# Side-chain preferences of a minibinder against a STAS/SEC14 domain-containing protein

The target is a STAS/SEC14 domain-containing protein from Pontibacter.

Target sequence: MPELRIIYQSDHFKIEADDALAYVRTEWLHPVDDEQFMLESMRSHATVTATRAEKMLMNAEFVSAVSPVTKDWLANIYYDLFTHTSLKKMARVMPDNLFRKLAMESVVARAEATDELTYEIRDFPSEEEAVNWLLER

Starting binder sequence: MTAKEALKIQKAKSVPVAFTMLAVKDAIEANPQPDLKAMFAELMRLTGEVAKQKIALKKKGDKLPEEFFKKFAETMEKVEKLLEKIRKRLKELQ

Backbone model:
């Protein structure tokens, strides 16, 4: 079980870490607009950089639809930022909404086709399953 | 310039851009100046342009016309100048 400390919290986004496990957990607390989505996403990258985390969880259950411009930025810039870090695994906990889930899956598929990512990304329906994968040997 | 060289330049600037955007946003929350808001909006716009240019570089590579690479170089110069302008302005506000 991770022992999490809060690194950052706003009304819409929380970042927690367990330094012993080299683990960062992020969580969207409610839907946000595109600008806020991009800023908090960049903050997650800054946190992974500063903590030298090797494992990251993104709880995206409350992520709303983002614009095509934001999807392009995610696919071509955001996921590539983590290739500058120590990250090895990223687990995403998906929203229940099928259209949002498919949109998020398509963005990562584009990122993996566009860039040589240095880490593995997997999507999960629950945080329990995501944590089990991140922490397995 | 080749497409491989352009992609290397883009990748090298991506982290400074990300950290600078966070720094400007934090400064706006502490001291909401119109010029900070304008610089943040411009950096966001340039980030979108870079993403589109990266898509084209990956899709067409060196088949892209010389005009594309001139525009890419102009965009990278705009990014660099804006980062310097932001860094200077943030120092003034400390």
């Amino acid at each position: 079980m991770p022992e999490l400390r809060i690194i950052y919290q706003s009304d819409h986004f929380k970042i927690e870490a367990d330094d012993a496990l080299a683990y960062v957990r992020t969580e969207w607390l409610h839907p946000v607009d595109d600008e806020q989505f991009m800023l908090e996403s960049m903050r997650s990258h800054a946190t992974v950089t500063a903590t030298r985390a090797e494992k990251m969880l993104m709880n995206a259950e409350f992520v709303s639809a983002v614009s095509p411009v934001t999807k392009d930025w995610l696919a071509n810039i955001y996921y590539d930022l983590f290739t500058h870090t120590s990250l090895k695994k990223m687990a995403r906990v998906m929203p229940d909404n099928l259209f949002r889930k498919l949109a998020m899956e398509s963005v990562v598929a584009r990122a993996e086709a566009t860039d040589e990512l240095t880490y593995e990304i997997r999507d999960f329906p629950s945080e329990e399953e995501a944590v089990n994968w991140l922490l397995e040997r | 310039m080749t497409a491989k060289e352009a992609l290397k330049i883009q990748k090298a600037k991506s982290v400074p851009v990300a950290f600078t955007m966070l720094a400007v946003k934090d400064a706006i929350e502490a001291n909401p100046q119109p010029d900070l808001k304008a610089m943040f909006a411009e950096l966001m716009r340039l980030t979108g342009e870079v993403a589109k240019q990266k898509i084209a570089l990956k899709k067409k590579g060196d088949k892209l016309p010389e005009e594309f690479f001139k525009k890419f170089a102009e965009t990278m110069e705009k990014v660099e100048k804006l980062l310097e302008k932001i860094r200077k302005r943030l120092k003034e506000l400390q």

All structures and binding changes reported here are computational predictions, not experimental observations.

## Trial 1: M21F

The starting design serves as the first template. M21F puts an aromatic ring in place of Met21, which lies on binder helix 1 against the target's Met42. The edit is predicted to render the binder far less potent at binding the target. No reliable bound arrangement emerges, so contacts cannot explain the loss, although a rigid ring may fit poorly where a flexible chain can adapt. Met21 is retained.

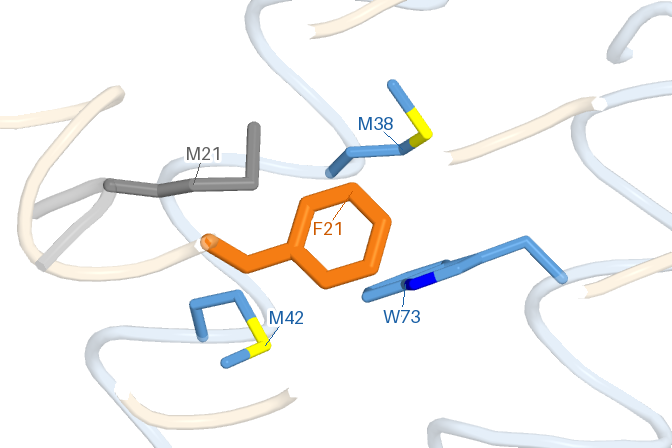
M21F, with the old side chain in gray, the new one in orange, and target residues Met38, Met42 and Trp73 in blue. In every panel, a dashed line is a polar contact in that particular model; some don't hold up in repeat predictions, and the text doesn't count them.

## Trial 2: S14Y

S14Y enlarges Ser14, a helix 1 residue that only grazes the target's Leu81 and His84. Relative to the template, the edit is predicted to benefit binding. Tyr14 rests against target Ile77 and Asp80. Binder Ala18 and Val50 gain contacts with target Leu81 and Ile77, respectively, while the polar contacts of binder Lys54 and Lys58 rearrange. The ring probably covers nonpolar surface that serine cannot reach. S14Y is carried forward into the template.

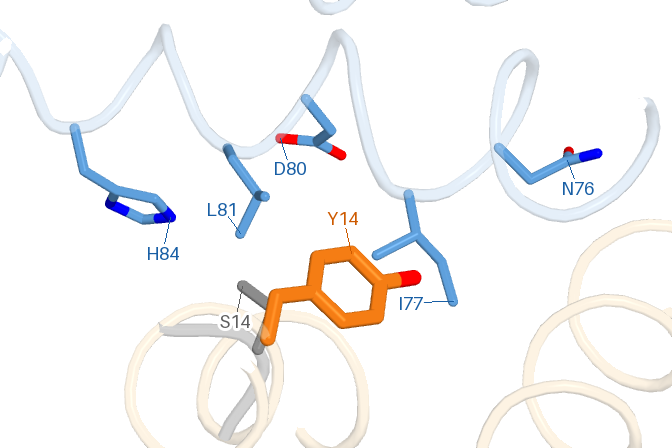
S14Y beside target residues Asn76, Ile77, Asp80, Leu81 and His84.

## Trial 3: L22M

Leu22, on helix 1, nestles among the target's Leu39, Met42 and Arg43, and L22M exchanges it for an unbranched chain. According to the structural model, the edit greatly decreases binding. The variant cannot be placed on the target with confidence. Since both residues are hydrophobic, one tentative reading is that the site depends on leucine's branched shape. The template keeps Leu22.

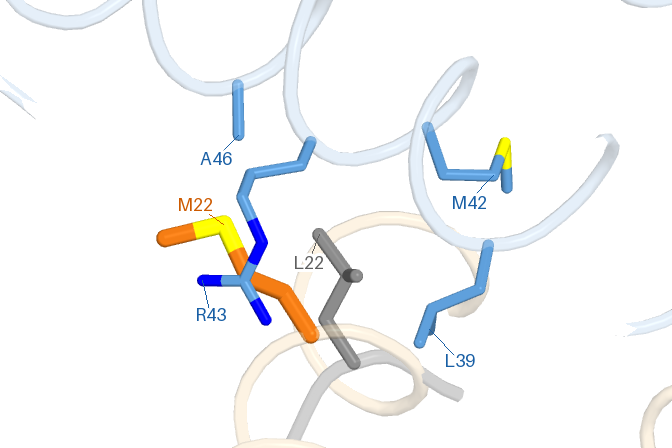
L22M with target residues Leu39, Met42, Arg43 and Ala46.

## Trial 4: M21Y

M21Y replaces the binder's Met21, which contacts target Met42, with tyrosine. Under this edit, predicted affinity for the target goes down sharply. As with phenylalanine, there is no dependable complex to inspect. The two results suggest that this position accommodates an aromatic ring poorly, with or without a hydroxyl group. The edit is set aside.

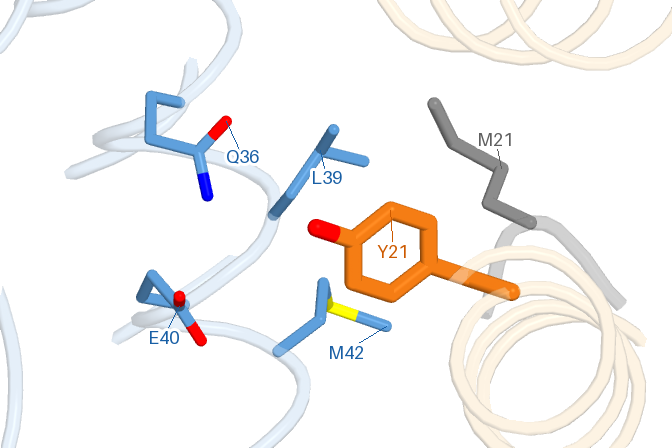
M21Y with target residues Gln36, Leu39, Glu40 and Met42.

## Trial 5: A18F

A18F adds a ring to Ala18 on helix 1, whose methyl group meets the target's Met42 and Leu81. Against the target, the variant is predicted to perform far worse than the template. Its binding mode is unresolved, leaving the cause uncertain. Alanine already reaches the target, so a much larger side chain plausibly holds the two surfaces apart. Ala18 stays.

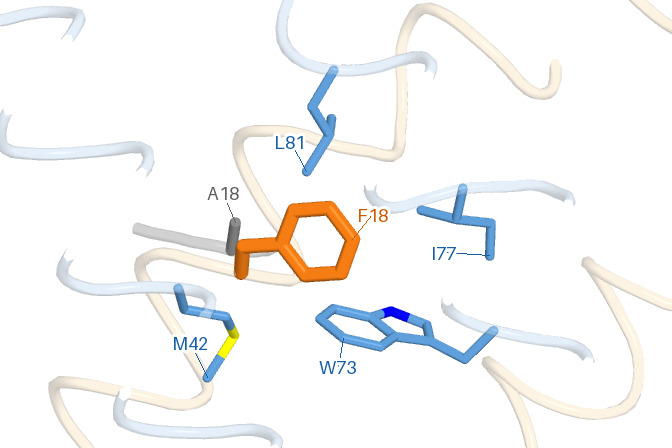
A18F alongside target residues Met42, Trp73, Ile77 and Leu81.

## Trial 6: A56Q

A56Q introduces a longer, polar side chain at Ala56, a helix 2 residue with no persistent target contact. The edit is predicted to render the binder more potent. Gln56 also lacks a steady partner on the target, although nearby binder Lys58 regains a hydrogen bond to the backbone of target Thr114 that disappeared with S14Y. The effect may be indirect, and the contacts do not establish its cause. A56Q joins S14Y in the template.

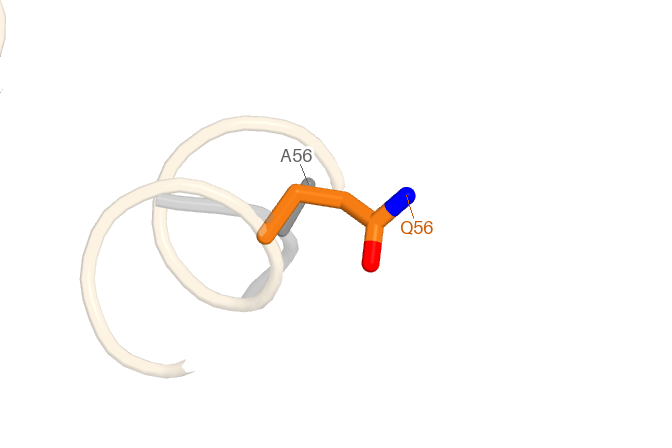
A56Q, with no target residue near enough to be drawn.

## Trial 7: V15Q

V15Q places an amide at Val15, which sits on helix 1 against the target's His45 and His84. Relative to the template, the edit is expected to be neutral for binding. Gln15 keeps only the His45 contact. Among other gains and losses, binder Tyr14 and Phe19 reach target Leu81 and Thr49, respectively, so the changes may roughly cancel. The template retains Val15.

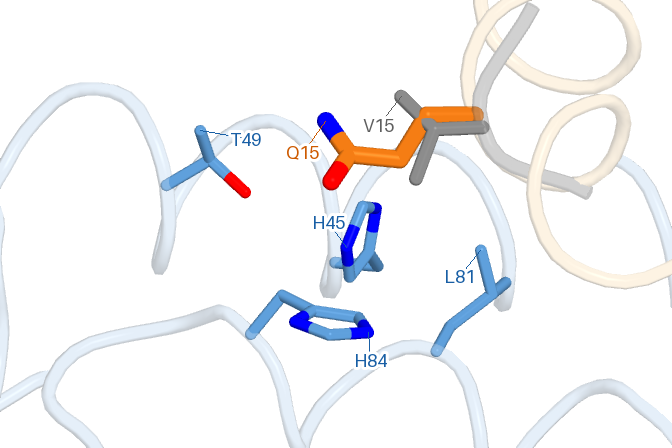
V15Q with target residues His45, Thr49, Leu81 and His84.

## Trial 8: Y14N

Y14N substitutes a short amide for the binder's Tyr14, which lies against target Ile77 and Asp80. In the structural model, the edit strongly decreases binding. Asn14 still touches Ile77 but no longer Asp80, and binder Lys54 and Lys58 lose salt bridges to target Glu116. Tyrosine thus outranks both serine and asparagine, suggesting that its broad ring supplies packing that small polar groups cannot. Tyr14 is kept.

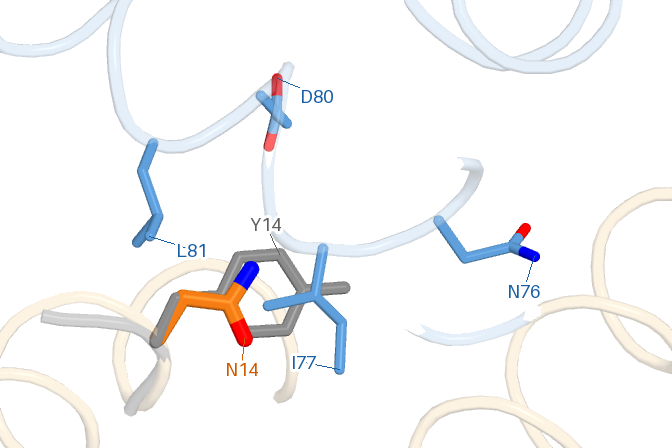
Y14N near target residues Asn76, Ile77, Asp80 and Leu81.

## Trial 9: K58L

K58L removes the charge of Lys58 on helix 2. This lysine leans on target Thr114, hydrogen-bonds to its backbone and forms a salt bridge with target Glu116. Under the edit, computed affinity holds steady. Leu58 preserves only the packing against Thr114. The polar links may bring little net benefit, as often happens where water competes for the same groups. The template is unchanged.

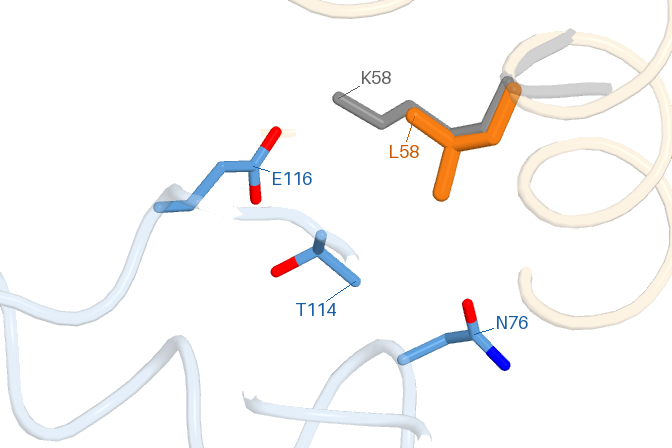
K58L with target residues Asn76, Thr114 and Glu116.

## Trial 10: K58R

K58R preserves the positive charge with which binder Lys58 engages the target's Thr114 backbone and Glu116. The variant is predicted to perform on par with the template. Arg58 reproduces the hydrogen bond, the packing and the salt bridge, so its larger charged group apparently adds nothing that this site rewards. Lys58 remains.

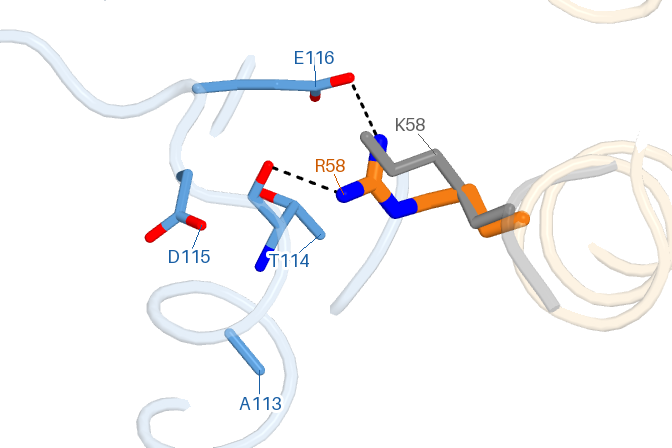
K58R beside target residues Ala113, Thr114, Asp115 and Glu116.

## Trial 11: F19I

F19I replaces Phe19, whose ring extends from helix 1 to the target's His45 and Ala46, with a smaller branched residue. The edit renders the binder much less potent in the prediction. Ile19 makes no lasting target contact, and binder Val15 and Ile55 lose touch with target His45 and Asn76, respectively. Isoleucine probably lacks the reach and flat face needed here. The edit is not adopted.

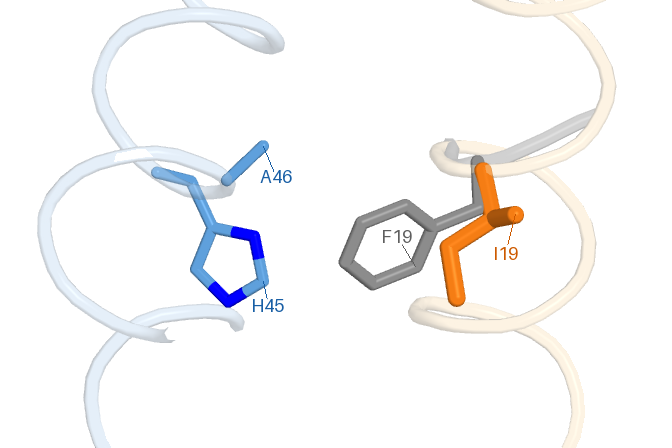
F19I with target residues His45 and Ala46.

## Trial 12: T47Q

T47Q lengthens Thr47, a polar helix 2 residue in contact with the target's Trp73. The prediction is that the edit is neutral for binding relative to the template. Gln47 only brushes target Trp73 and Ile77. That the contact loosens without evident cost suggests that threonine contributes little through it. The template keeps Thr47.

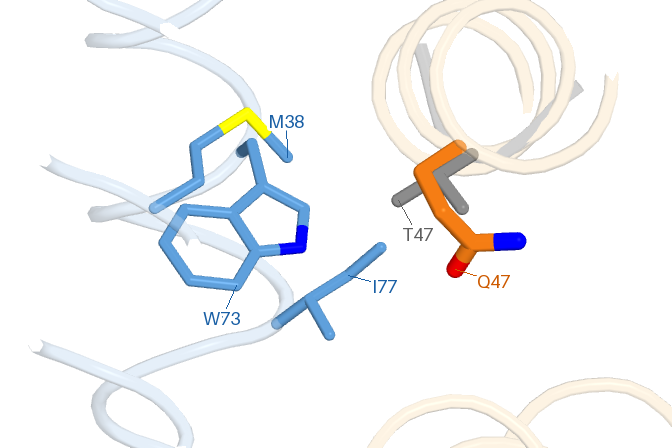
T47Q near target residues Met38, Trp73 and Ile77.

## Trial 13: K11N

K11N shortens and neutralizes Lys11 on helix 1. On the target, this lysine forms a salt bridge with Asp80, hydrogen-bonds to Thr83 and rests against His84. According to the structural model, the edit severely decreases binding. No trustworthy complex is obtained, so the explanation is conjectural, but asparagine cannot form the salt bridge and may be too short for the other contacts. Lys11 is retained.

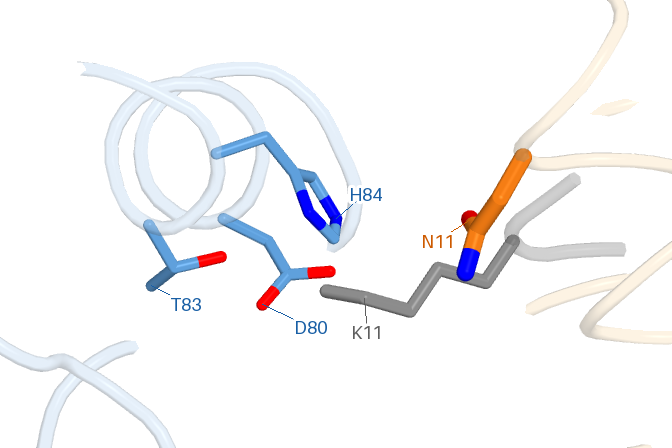
K11N with target residues Asp80, Thr83 and His84.

## Trial 14: V15L

V15L extends the binder's Val15, which touches target His45 and His84, by one carbon. Under this edit, modelled affinity falls steeply. Leu15 keeps His84 but trades His45 for target Leu81. Binder Phe19 also loses His45, and the contacts of binder Tyr14 and Ala18 change. Because glutamine is tolerated, length alone is an unlikely cause; leucine's forked, nonpolar end may instead unsettle its neighbours. Val15 stays.

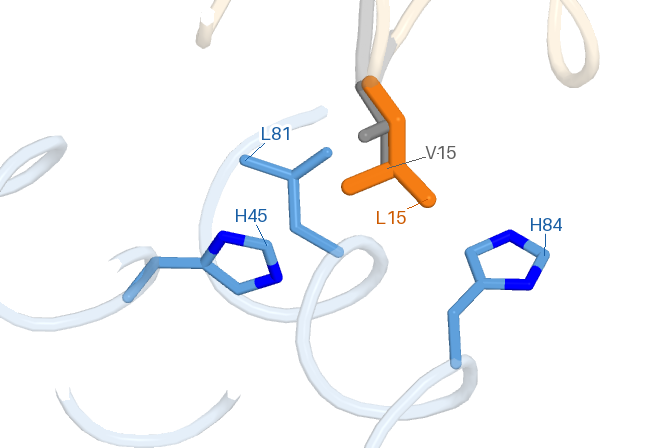
V15L alongside target residues His45, Leu81 and His84.

## Trial 15: F19L

F19L exchanges the binder's Phe19, lying against target His45 and Ala46, for leucine. The variant is computed to perform far worse than the template. Leu19 has no stable contact with the target, and binder Val15 and Ala18 lose target His84 and Leu81, respectively. The agreement with isoleucine implies that hydrophobicity is insufficient without the ring's size or shape. Phe19 is kept.

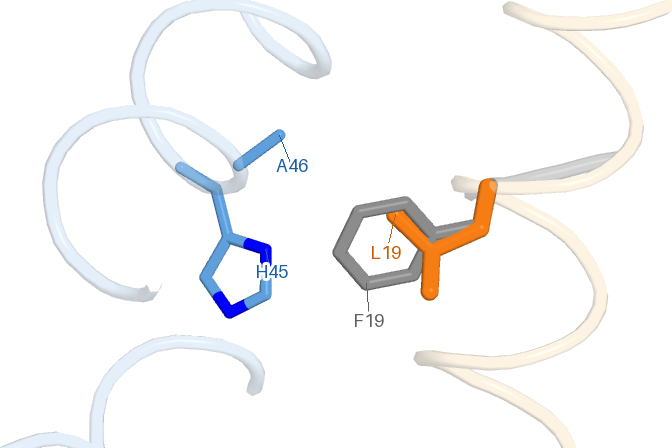
F19L with target residues His45 and Ala46.

## Trial 16: A51V

A51V adds two methyl groups to Ala51 on helix 2, which touches the target's Asp72. The edit is predicted to make the binder more potent. Val51 keeps that contact and also reaches target Trp73 and Ile77. Elsewhere, binder Phe19 gains target Thr49 and binder Lys54 pairs with target Asp115, while some other packing lapses. Valine probably fills hydrophobic space that alanine leaves open. A51V is carried forward with S14Y and A56Q.

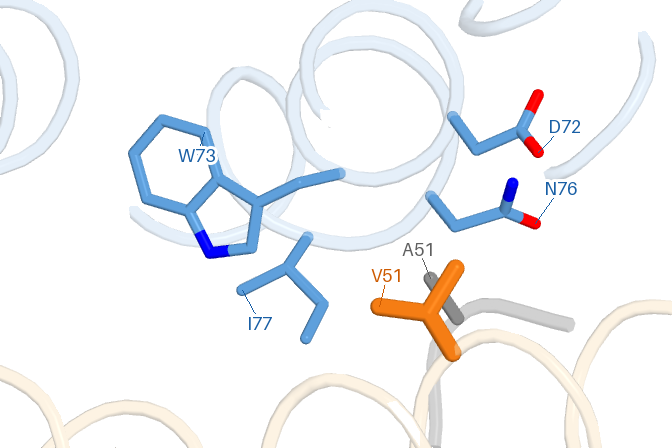
A51V beside target residues Asp72, Trp73, Asn76 and Ile77.

## Trial 17: I55Y

I55Y puts a large ring at Ile55, which lies one turn further along helix 2 against target Asp72. Relative to the template, the edit is expected to be highly detrimental to binding. Tyr55 finds no consistent partner, while binder Lys54 loses its salt bridge to target Asp115 and binder Lys58 lets go of target Thr114. The ring may disturb how this end of the helix meets the target loop. Ile55 remains.

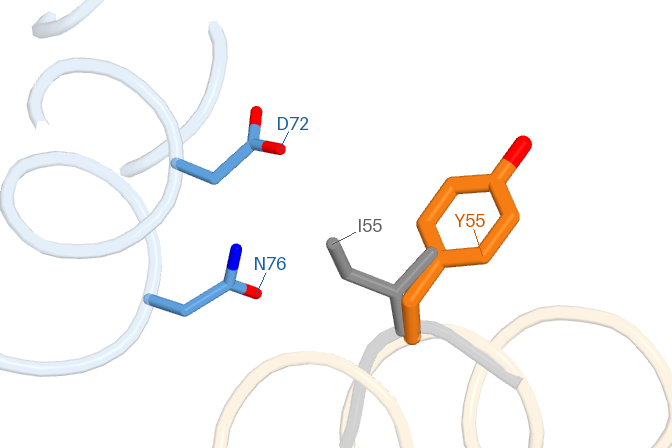
I55Y with target residues Asp72 and Asn76.

## Trial 18: D26P

D26P introduces proline into helix 1 at Asp26, which forms a salt bridge with the target's Arg43. The structural model indicates a large decrease in binding. Pro26 makes no sustained target contact, and contacts shift along the helix, with binder Val15 and Phe19 both losing target His45. Proline removes a charge and a backbone hydrogen-bond donor, so the lost ion pair, helix distortion or both may be responsible. Asp26 is retained.

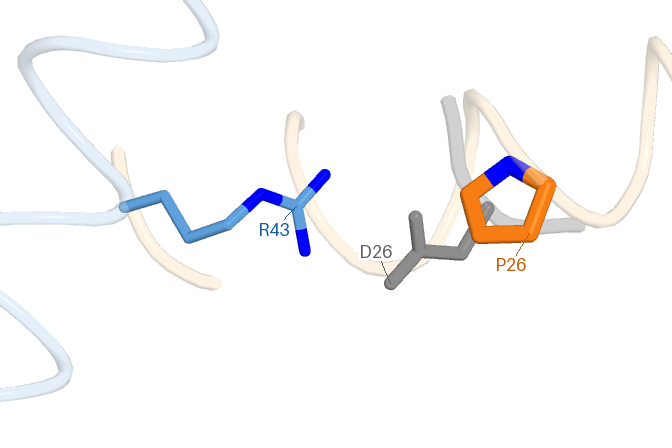
D26P with target residue Arg43.

## Trial 19: T47L

T47L places a hydrophobic side chain at binder Thr47, which in the present template only skims target Trp73 and Ile77. Under this edit, predicted affinity is essentially unchanged. Leu47 settles against Trp73, and binder Ile55 gains target Asn76. Taken with the glutamine variant, this suggests that packing from position 47 has little influence. The edit is not carried forward.

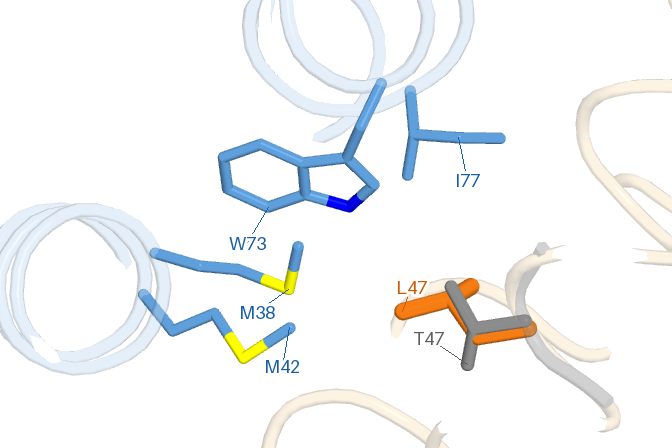
T47L near target residues Met38, Met42, Trp73 and Ile77.

## What the predictions favor

The best design combines S14Y, A51V and A56Q. It ranks far above the starting design, and its interface is predicted with confidence.

Final binder sequence: MTAKEALKIQKAKYVPVAFTMLAVKDAIEANPQPDLKAMFAELMRLTGEVVKQKIQLKKKGDKLPEEFFKKFAETMEKVEKLLEKIRKRLKELQ

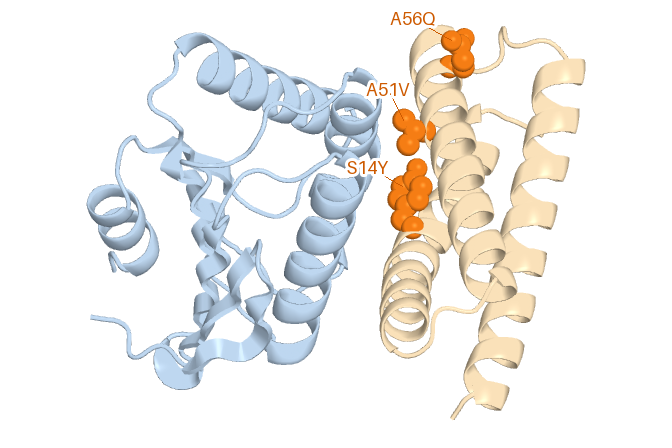
The whole final complex, with the target in pale blue, the binder in pale orange and the side chains that differ from the start as orange spheres.

On binder helix 1, the predictions favor closely matched side-chain shapes. Large aromatic residues suit position 14, where tyrosine covers target Ile77, and position 19, where phenylalanine spans target His45, Ala46 and Thr49. Around target Met42, the preferred binder residues are a small Ala18, a flexible Met21 and a branched Leu22. Position 15 accepts valine or glutamine. Charged residues flank this core, with binder Lys11 paired to target Asp80 and binder Asp26 to target Arg43. Binder Lys25, Phe40, Met44 and Lys54 also contact the target, but their importance is untested.

On helix 2, the predictions favor branched aliphatic residues: valine at 51 against target Trp73 and Ile77, and isoleucine at 55 against target Asp72. Glutamine is preferred to alanine at 56 despite making no steady contact, while positions 47 and 58 tolerate the alternatives tried. The choices to avoid, on these predictions, are aromatic rings at 18, 21 and 55, smaller side chains at 14 and 19, leucine at 15, methionine at 22, asparagine at 11 and proline at 26.